# Side-chain swaps in a nanobody against a KTSC domain-containing protein

Target, a KTSC domain-containing protein: MDRTPVSSSNLRSVGYDPESQTLEIAFNSGGVYQYYDVPESVYRGLMNAASHGKYHARHIKDRFRYAKVG

Starting nanobody, numbered sequentially along the chain: QVQLQESGGGLVQAGGSLRLSCAASGGTISNYKVAWFRQAPGKAREFAAGISRSGSYTDYEDSVKGRFTISRDNAKNTMYLQMNSLKPEDTAVYYCAADESTKDSTDFPQDFFDYWGKGTQVTVSS

Co-folded model of the target and the binder:
């Protein structure tokens, strides 16, 4: 999945596929995760957030099923 | 910003025991799930043990199950790793880590942990 770099102490890059509703996050620590059934509004909220890491912790990490894919 | 400091490491003979402590400062760990990770020389850091935010759920890497016990004392802002029946393959730097959680989740992905101690060396001799 194509990802856009972000300025964050925790997140390296973020991608979204609206057809599959899959959010993909690469972490600065090296892992890549896919989150499933993510509304596009959540992706847009992440990309517009003042802190990408805090948005992930508060709105994504504990809300959506995920798998480590890299 | 929570800050973590490990203690209790050292040299121990195979079959022996150690208790590691992880003291938190600059914040409370009551909103965090906490875990121990370990890194043997030349190897990737790996999960050893984790405990959920409430303490109701614990998980262990297969090679340490039945020998290691993780616990937390939120009133003392501290977590512990009791290590029994130690083996030479347990030799590693042990790191405590914390992951801020909005619910009592039961998984411990290393990449989600934002706060890390500096590590404490555990060496198990035969």
């Amino acid at each position: 999945m194509d990802r856009t770099p972000v300025s964050s102490s925790n997140l390296r890059s973020v991608g979204y596929d609206p057809e599959s509703q899959t959010l993909e996050i690469a972490f600065n620590s090296g892992g890549v995760y896919q989150y499933y059934d993510v509304p596009e509004s959540v992706y847009r909220g992440l990309m517009n957030a003042a802190s990408h890491g805090k948005y992930h912790a508060r709105h994504i990490k504990d809300r959506f099923r995920y798998a480590k894919v890299g | 910003q929570v800050q973590l400091q490990e203690s209790g490491g050292g040299l121990v003979q195979a079959g022996g025991s150690l208790r590691l402590s992880c003291a938190a400062s600059g914040g409370t760990i009551s909103n965090y799930k906490v875990a121990w990770f370990r890194q043997a020389p030349g190897k990737a850091r790996e999960f050893a043990a984790g405990i959920s935010r409430s303490g109701s759920y614990t998980d262990y890497e297969d090679s340490v199950k039945g020998r290691f016990t993780i616990s937390r004392d939120n009133a003392k802002n501290t977590m512990y790793l009791q290590m029994n029946s130690l083996k030479p393959e347990d030799t590693a730097v042990y790191y405590c880590a914390a992951d801020e959680s909005t619910k009592d989740s039961t998984d411990f992905p290393q990449d989600f942990f934002d706060y890390w101690g500096k590590g404490t060396q555990v060496t198990v001799s035969s």

All structures and effects on binding below are computed predictions, plausible but not measured.

## Candidate 1: Phe112Ile

What does the nanobody swap Phe112Ile do to the strength of the complex?

Result: It is predicted to weaken it greatly. In the parent, the best design so far, Phe112 of the CDR3 loop nestles among the target's Phe27, Tyr33, Tyr35, His56, Lys61 and Tyr66. Isoleucine yields no reliable binding arrangement, suggesting that a smaller, branched group fits this aromatic pocket poorly.

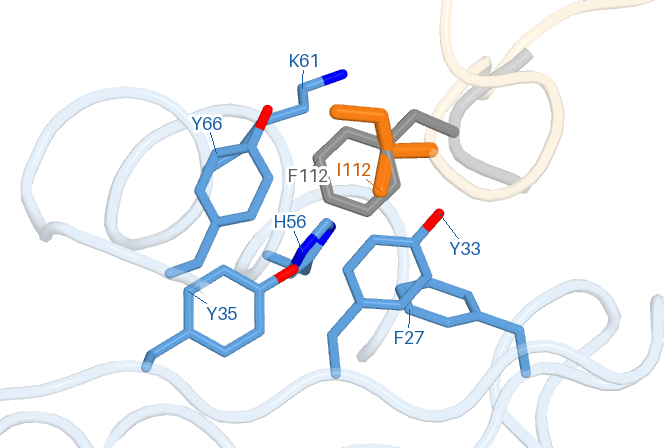
Phe112Ile, with the old side chain gray, the new one orange and target residues, including Phe27, Tyr35 and His56, blue. Throughout, dashed lines are the polar contacts of just the one model drawn; a bond that most other predictions lack is treated as absent in the text.

## Candidate 2: Phe112Arg

Does Phe112Arg give tighter, looser or the same binding?

Result: Far looser, by prediction. The nanobody cannot be placed with confidence. Arginine has a flat end group, but burying its charge among the target's rings and beside Lys61 is probably costly.

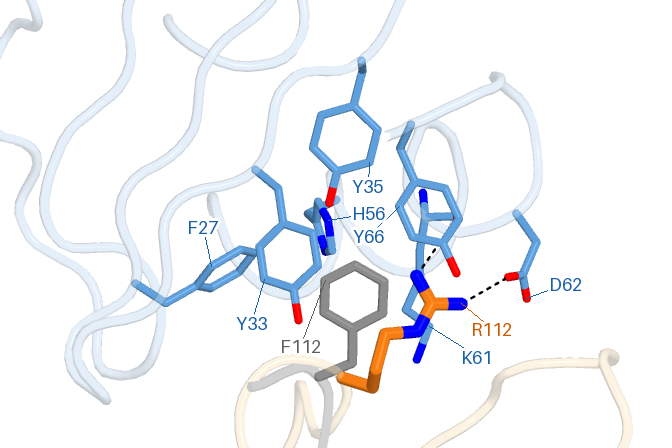
Phe112Arg with target residues including Tyr33, Lys61 and Asp62.

## Candidate 3: Lys103Ile

How does Lys103Ile compare with the parent?

Result: It probably underperforms. Lys103 in CDR3 rests against the target's Asp62 and hydrogen-bonds to its backbone. Isoleucine's side chain offers neither a hydrogen-bond donor nor a positive charge, which may be why the modelled complex becomes uncertain.

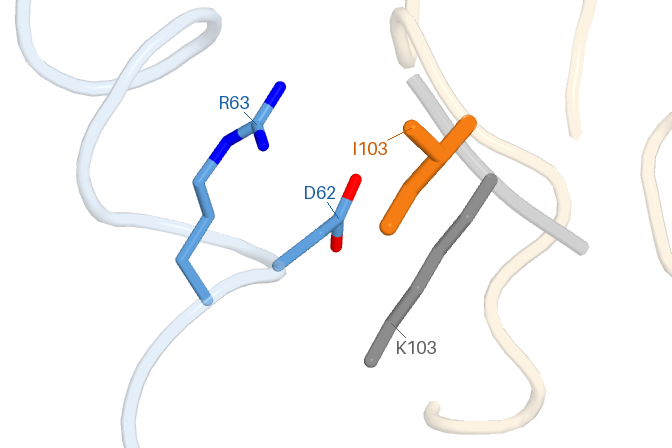
Lys103Ile with the target's Asp62 and Arg63.

## Candidate 4: Pro109Gln

Is Pro109Gln harmful or helpful to the complex?

Result: Harmful, as modelled. Pro109 in CDR3 lies against the target's Tyr33 and Tyr66, whereas the glutamine variant has no dependable placement. A polar amide presumably suits these rings less well than a compact hydrocarbon surface.

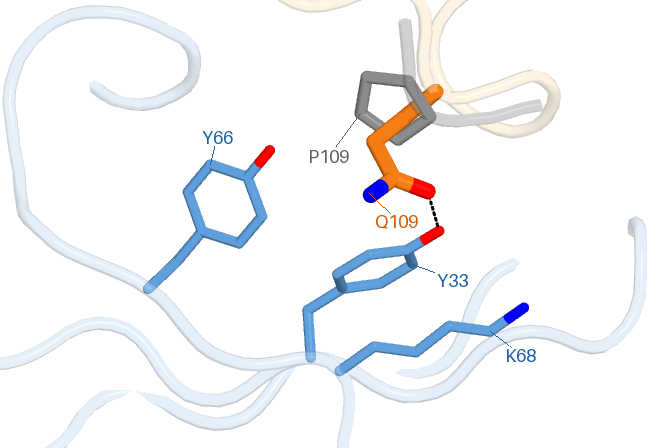
Pro109Gln with the target's Tyr33, Tyr66 and Lys68.

## Candidate 5: Glu100Gln

What does Glu100Gln do to the strength of the complex?

Result: It is expected to weaken it. Both versions of this CDR3 residue hydrogen-bond through their backbone to the target's Lys61, so the contacts do not explain the loss. The negative charge may matter near this basic stretch of the target.

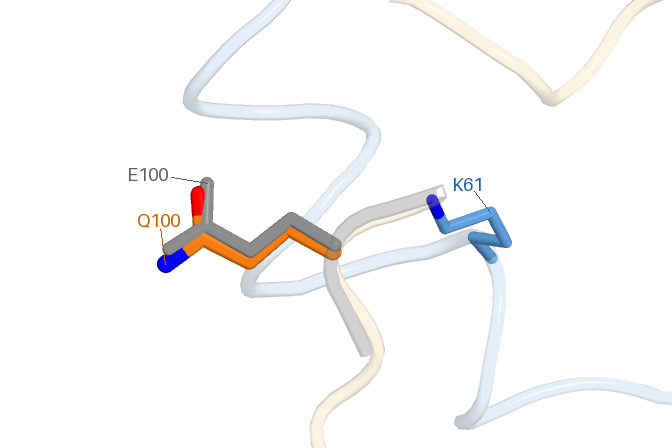
Glu100Gln with the target's Lys61.

## Candidate 6: Asp107Glu

Is binding tighter, looser or the same with Asp107Glu?

Result: About the same, by prediction, so the parent stays. Asp107 in CDR3 touches the target's Tyr66 and hydrogen-bonds to it. Glutamate, one carbon longer, keeps the charge and the bond while giving up the packing at no apparent cost.

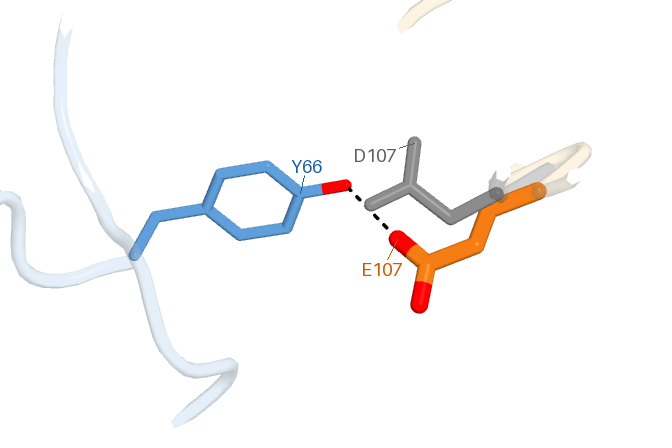
Asp107Glu with the target's Tyr66.

## Candidate 7: Phe112Val

How does Phe112Val fare against the parent?

Result: It probably underperforms by a wide margin. No trustworthy complex emerges. Valine is hydrophobic, but likely too short to span the target pocket that phenylalanine fills between Phe27, His56 and the tyrosines.

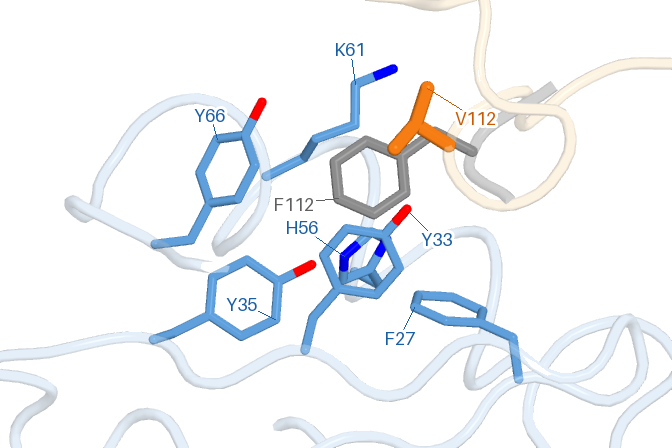
Phe112Val with target residues including Phe27, His56 and Tyr66.

## Candidate 8: Asp107Lys

Does Asp107Lys harm or help the complex?

Result: It is predicted to help, and this candidate becomes the parent. Lysine loses aspartate's hydrogen bond to the target's Tyr66 but still leans on that residue, so the bond appears dispensable. The long hydrocarbon stem or the reversed charge may supply the gain, though no new contact accounts for it.

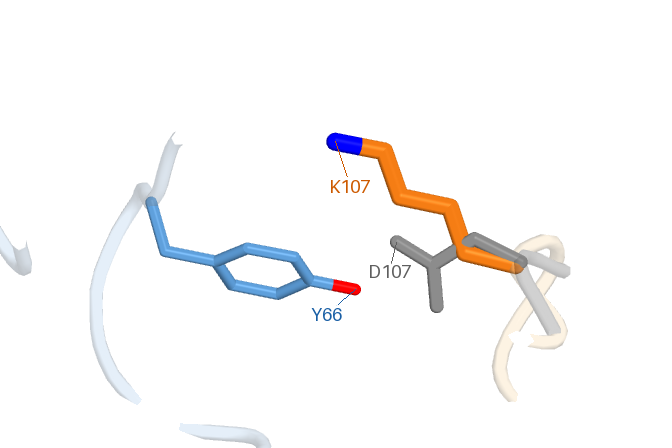
Asp107Lys with the target's Tyr66.

## Candidate 9: Asp99Glu

What does Asp99Glu do to the strength of the complex?

Result: It weakens the modelled complex. Asp99 in CDR3 forms a salt bridge with the target's Lys61. Glutamate keeps the bridge and also presses against that lysine, but the nanobody's Pro109 loses contact with the target's Tyr66. Accommodating a longer acid may shift the loop.

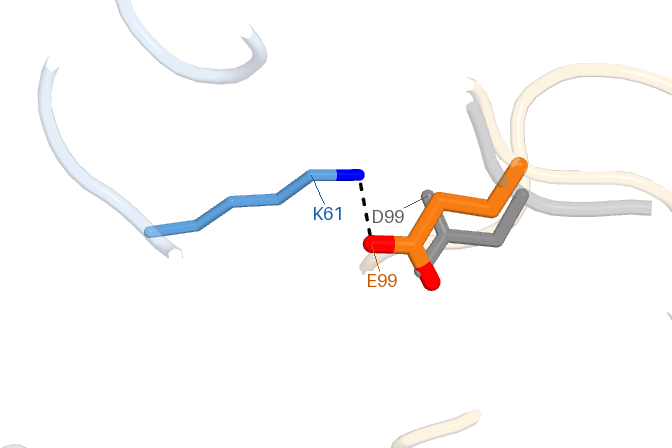
Asp99Glu with the target's Lys61.

## Candidate 10: Asp114Met

Does Asp114Met give tighter, looser or the same binding?

Result: Far tighter, by prediction, and the swap joins Asp107Lys in the parent. This CDR3 position trades a hydrogen bond to the target's Asn10 for contact with Gly53 in a helix. Glycine leaves helix surface exposed, which a flexible nonpolar side chain may cover well.

Elsewhere, the nanobody's Glu100 settles against the target's Arg58. Its CDR1 residue Lys33 also comes near the target's Lys61, a possible repulsion that seems to be outweighed.

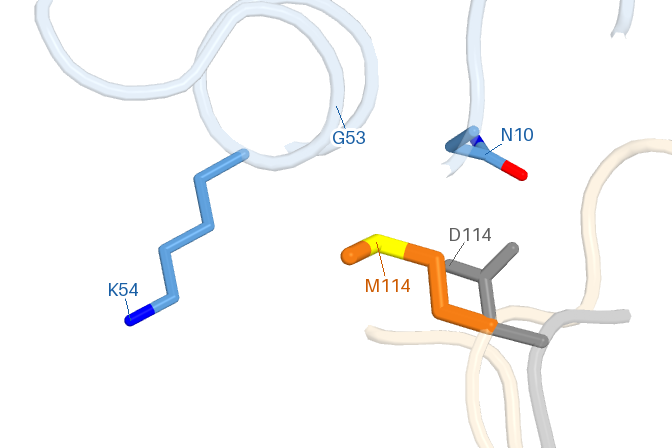
Asp114Met with the target's Asn10, Gly53 and Lys54.

## Candidate 11: Ser101Phe

How does Ser101Phe compare with the parent?

Result: It probably underperforms. In this parent, Ser101 of CDR3 hydrogen-bonds to the target's Lys61. Phenylalanine instead lies along the helix at Lys54, Ala57 and Arg58. The nanobody's Lys103 gains a backbone hydrogen bond to the target's Asp62, and its Lys33 moves clear of Lys61. However, its Glu100 loses both packing and a salt bridge with Arg58, so the bulky ring may displace more than it contributes.

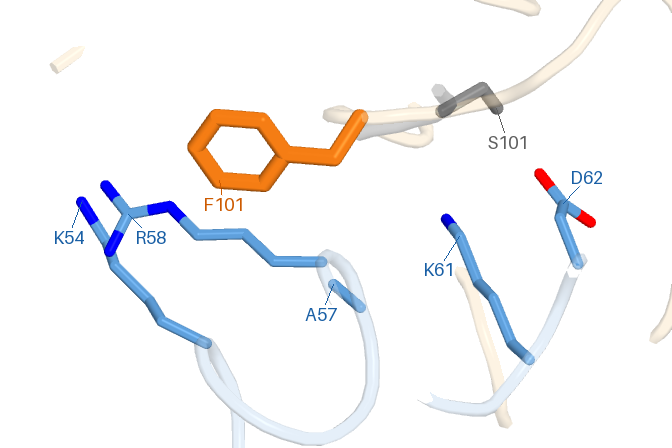
Ser101Phe with target residues including Lys54, Ala57, Arg58 and Lys61.

## Candidate 12: Asp111Leu

Is Asp111Leu harmful or helpful to the complex?

Result: Very harmful, as computed. Asp111 in CDR3 sits against the target's Phe27 and Tyr33, hydrogen-bonds to Ser29, Tyr33 and the Gly31 backbone, and forms a salt bridge with Lys68. Leucine has a similar branched shape but cannot make those polar links, which probably explains why no convincing complex forms.

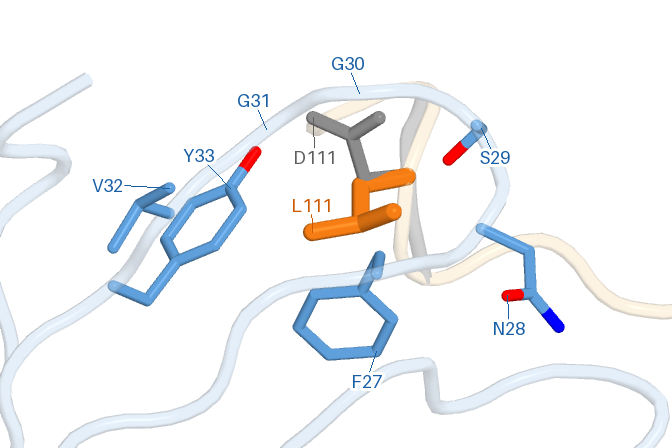
Asp111Leu laid onto the parent's pose, with target residues including Phe27, Ser29, Gly31 and Tyr33.

## Candidate 13: Asp99Glu alongside Met114

What does Asp99Glu do to the complex now that the parent carries Met114?

Result: It is again predicted to weaken it. This time glutamate touches the target's Lys61 without keeping aspartate's salt bridge. The longer acid seems to fit poorly in both backgrounds.

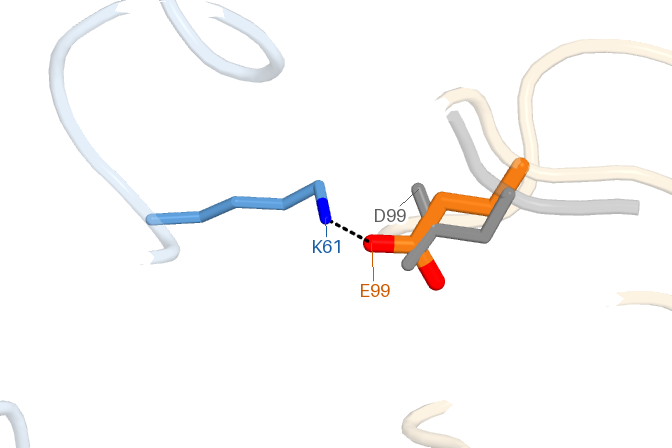
Asp99Glu with the target's Lys61.

## Candidate 14: Lys103Glu

Is binding tighter, looser or the same with Lys103Glu?

Result: Looser, as modelled. Glutamate still touches the target's Asp62, but loses lysine's hydrogen bond to that residue's backbone and sets acid beside acid. A new hydrogen bond from the nanobody's Ser101 to Asp62 does not compensate. Together with Lys103Ile, this suggests a preference for a positively charged donor.

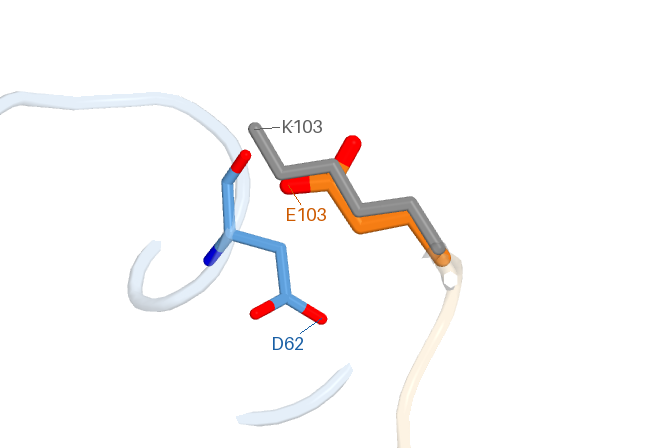
Lys103Glu with the target's Asp62.

## Candidate 15: Asp111Phe

How does Asp111Phe fare against the parent?

Result: It probably falls far short. The nanobody's position on the target becomes uncertain. Although the target's Phe27 and Tyr33 offer aromatic neighbors, a ring cannot replace aspartate's hydrogen bonds or its pairing with Lys68. As with leucine, the missing polar network is the likely cause.

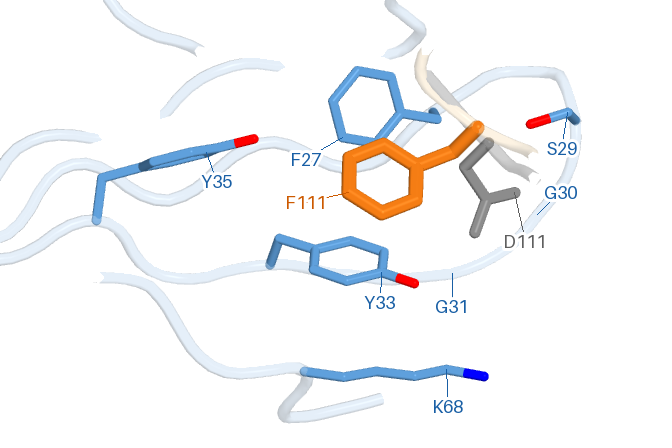
Asp111Phe with target residues including Phe27, Ser29, Tyr33 and Lys68.

## Candidate 16: Pro109Ile

Does Pro109Ile harm or help the complex?

Result: Neither; it is predicted to be roughly neutral, and the parent keeps proline. Isoleucine retains contact with the target's Tyr33 but not Tyr66, and the nanobody's Asp111 loses its bond to the target's Gly31 backbone. Given the poorer showing of glutamine, nonpolar character may matter more here than proline's rigid ring.

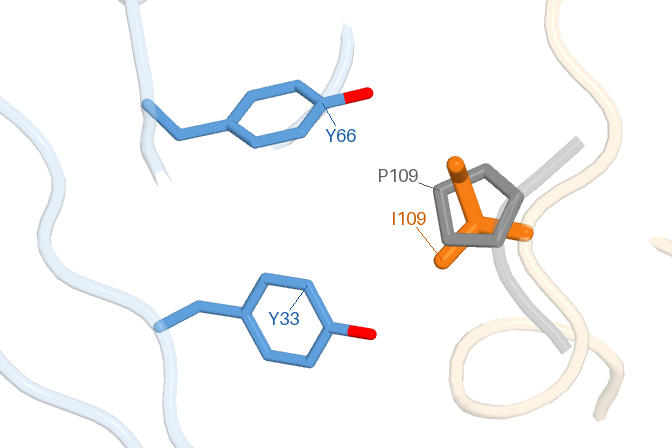
Pro109Ile with the target's Tyr33 and Tyr66.

## Candidate 17: Phe112Tyr

What does Phe112Tyr do to the strength of the complex?

Result: It is expected to weaken it greatly. Tyrosine still meets the target's Phe27, His56 and Lys61 and hydrogen-bonds to Tyr35, but loses packing against Tyr33, Tyr35 and Tyr66. The pocket appears too snug to take an extra hydroxyl without moving the ring.

Other nanobody residues are affected too: Glu100 loses its packing and salt bridge with the target's Arg58, Met114 reaches the target's Asn10, and Lys33 draws away from the target's Lys61.

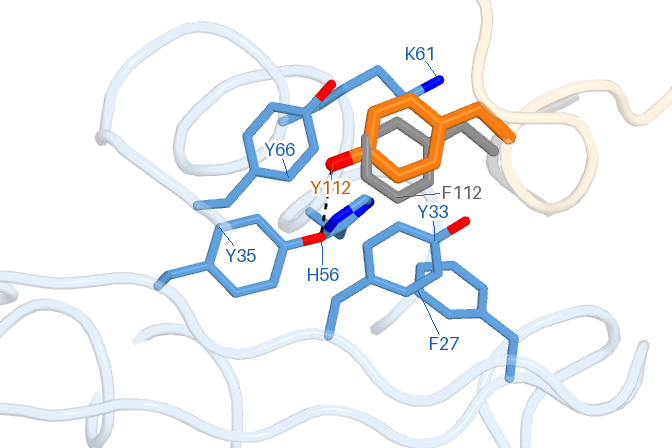
Phe112Tyr with target residues including Tyr33, Tyr35 and Tyr66.

## Candidate 18: Asp99Ile

Does Asp99Ile give tighter, looser or the same binding?

Result: Tighter, by prediction, and the swap is kept. Isoleucine gives up the salt bridge with the target's Lys61 and rests against both that lysine and Ala57. Since glutamate also touches Lys61 yet fares worse, the benefit plausibly comes from covering the helix with a nonpolar group.

Meanwhile, the nanobody's Ser101 gains a hydrogen bond to the target's Asp62 and its Met114 reaches the target's Lys54, while its Asp111 loses the bond to the target's Gly31 backbone.

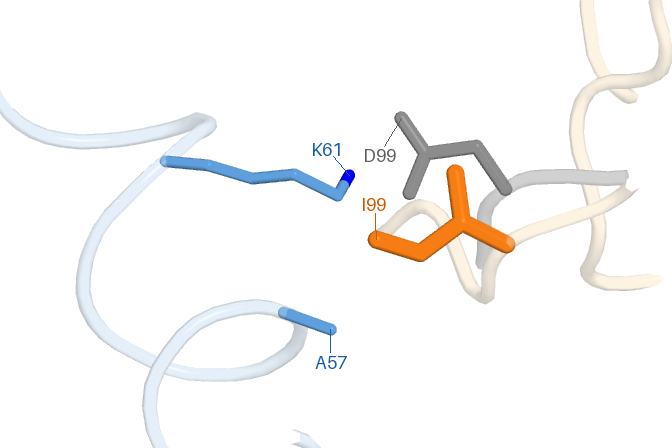
Asp99Ile with the target's Ala57 and Lys61.

## The final design

The best design overall combines Asp99Ile, Asp107Lys and Asp114Met. It is predicted to bind far better than the starting nanobody, with a confidently modelled interface.

Final sequence: QVQLQESGGGLVQAGGSLRLSCAASGGTISNYKVAWFRQAPGKAREFAAGISRSGSYTDYEDSVKGRFTISRDNAKNTMYLQMNSLKPEDTAVYYCAAIESTKDSTKFPQDFFMYWGKGTQVTVSS

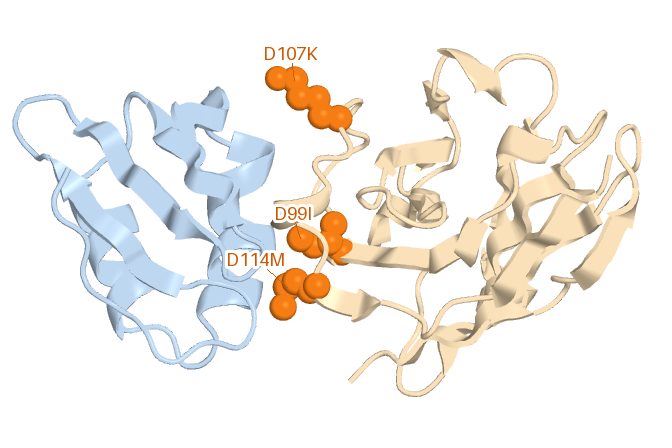
The whole final complex, with the target pale blue, the nanobody pale orange and the side chains changed by Asp99Ile, Asp107Lys and Asp114Met as orange spheres.

## What this target wants from a binder

The predictions favor a CDR3 anchored by neighbors of opposite character. Phe112 fills the target's aromatic pocket, while Asp111 links to the target's Ser29, Tyr33 and Lys68. Every replacement tried at either position is heavily penalized, even tyrosine for phenylalanine.

Along the target's helical surface, they favor nonpolar side chains at nanobody positions 99 and 114, with Met114 giving the largest gain. The stretch from 100 to 103 does best staying polar: acidic Glu100 faces the target's Arg58, while small Ser101, Thr102 (never varied) and basic Lys103 engage the target's Asp62. Beside the target's tyrosines, nanobody position 107 prefers lysine to an acid, and position 109 accepts proline or isoleucine.

The changes to avoid in the nanobody, by these predictions, are disturbing either anchor, lengthening the acid at 99, neutralizing 100, adding a bulky ring at 101, removing the positive charge at 103 and placing a polar amide at 109.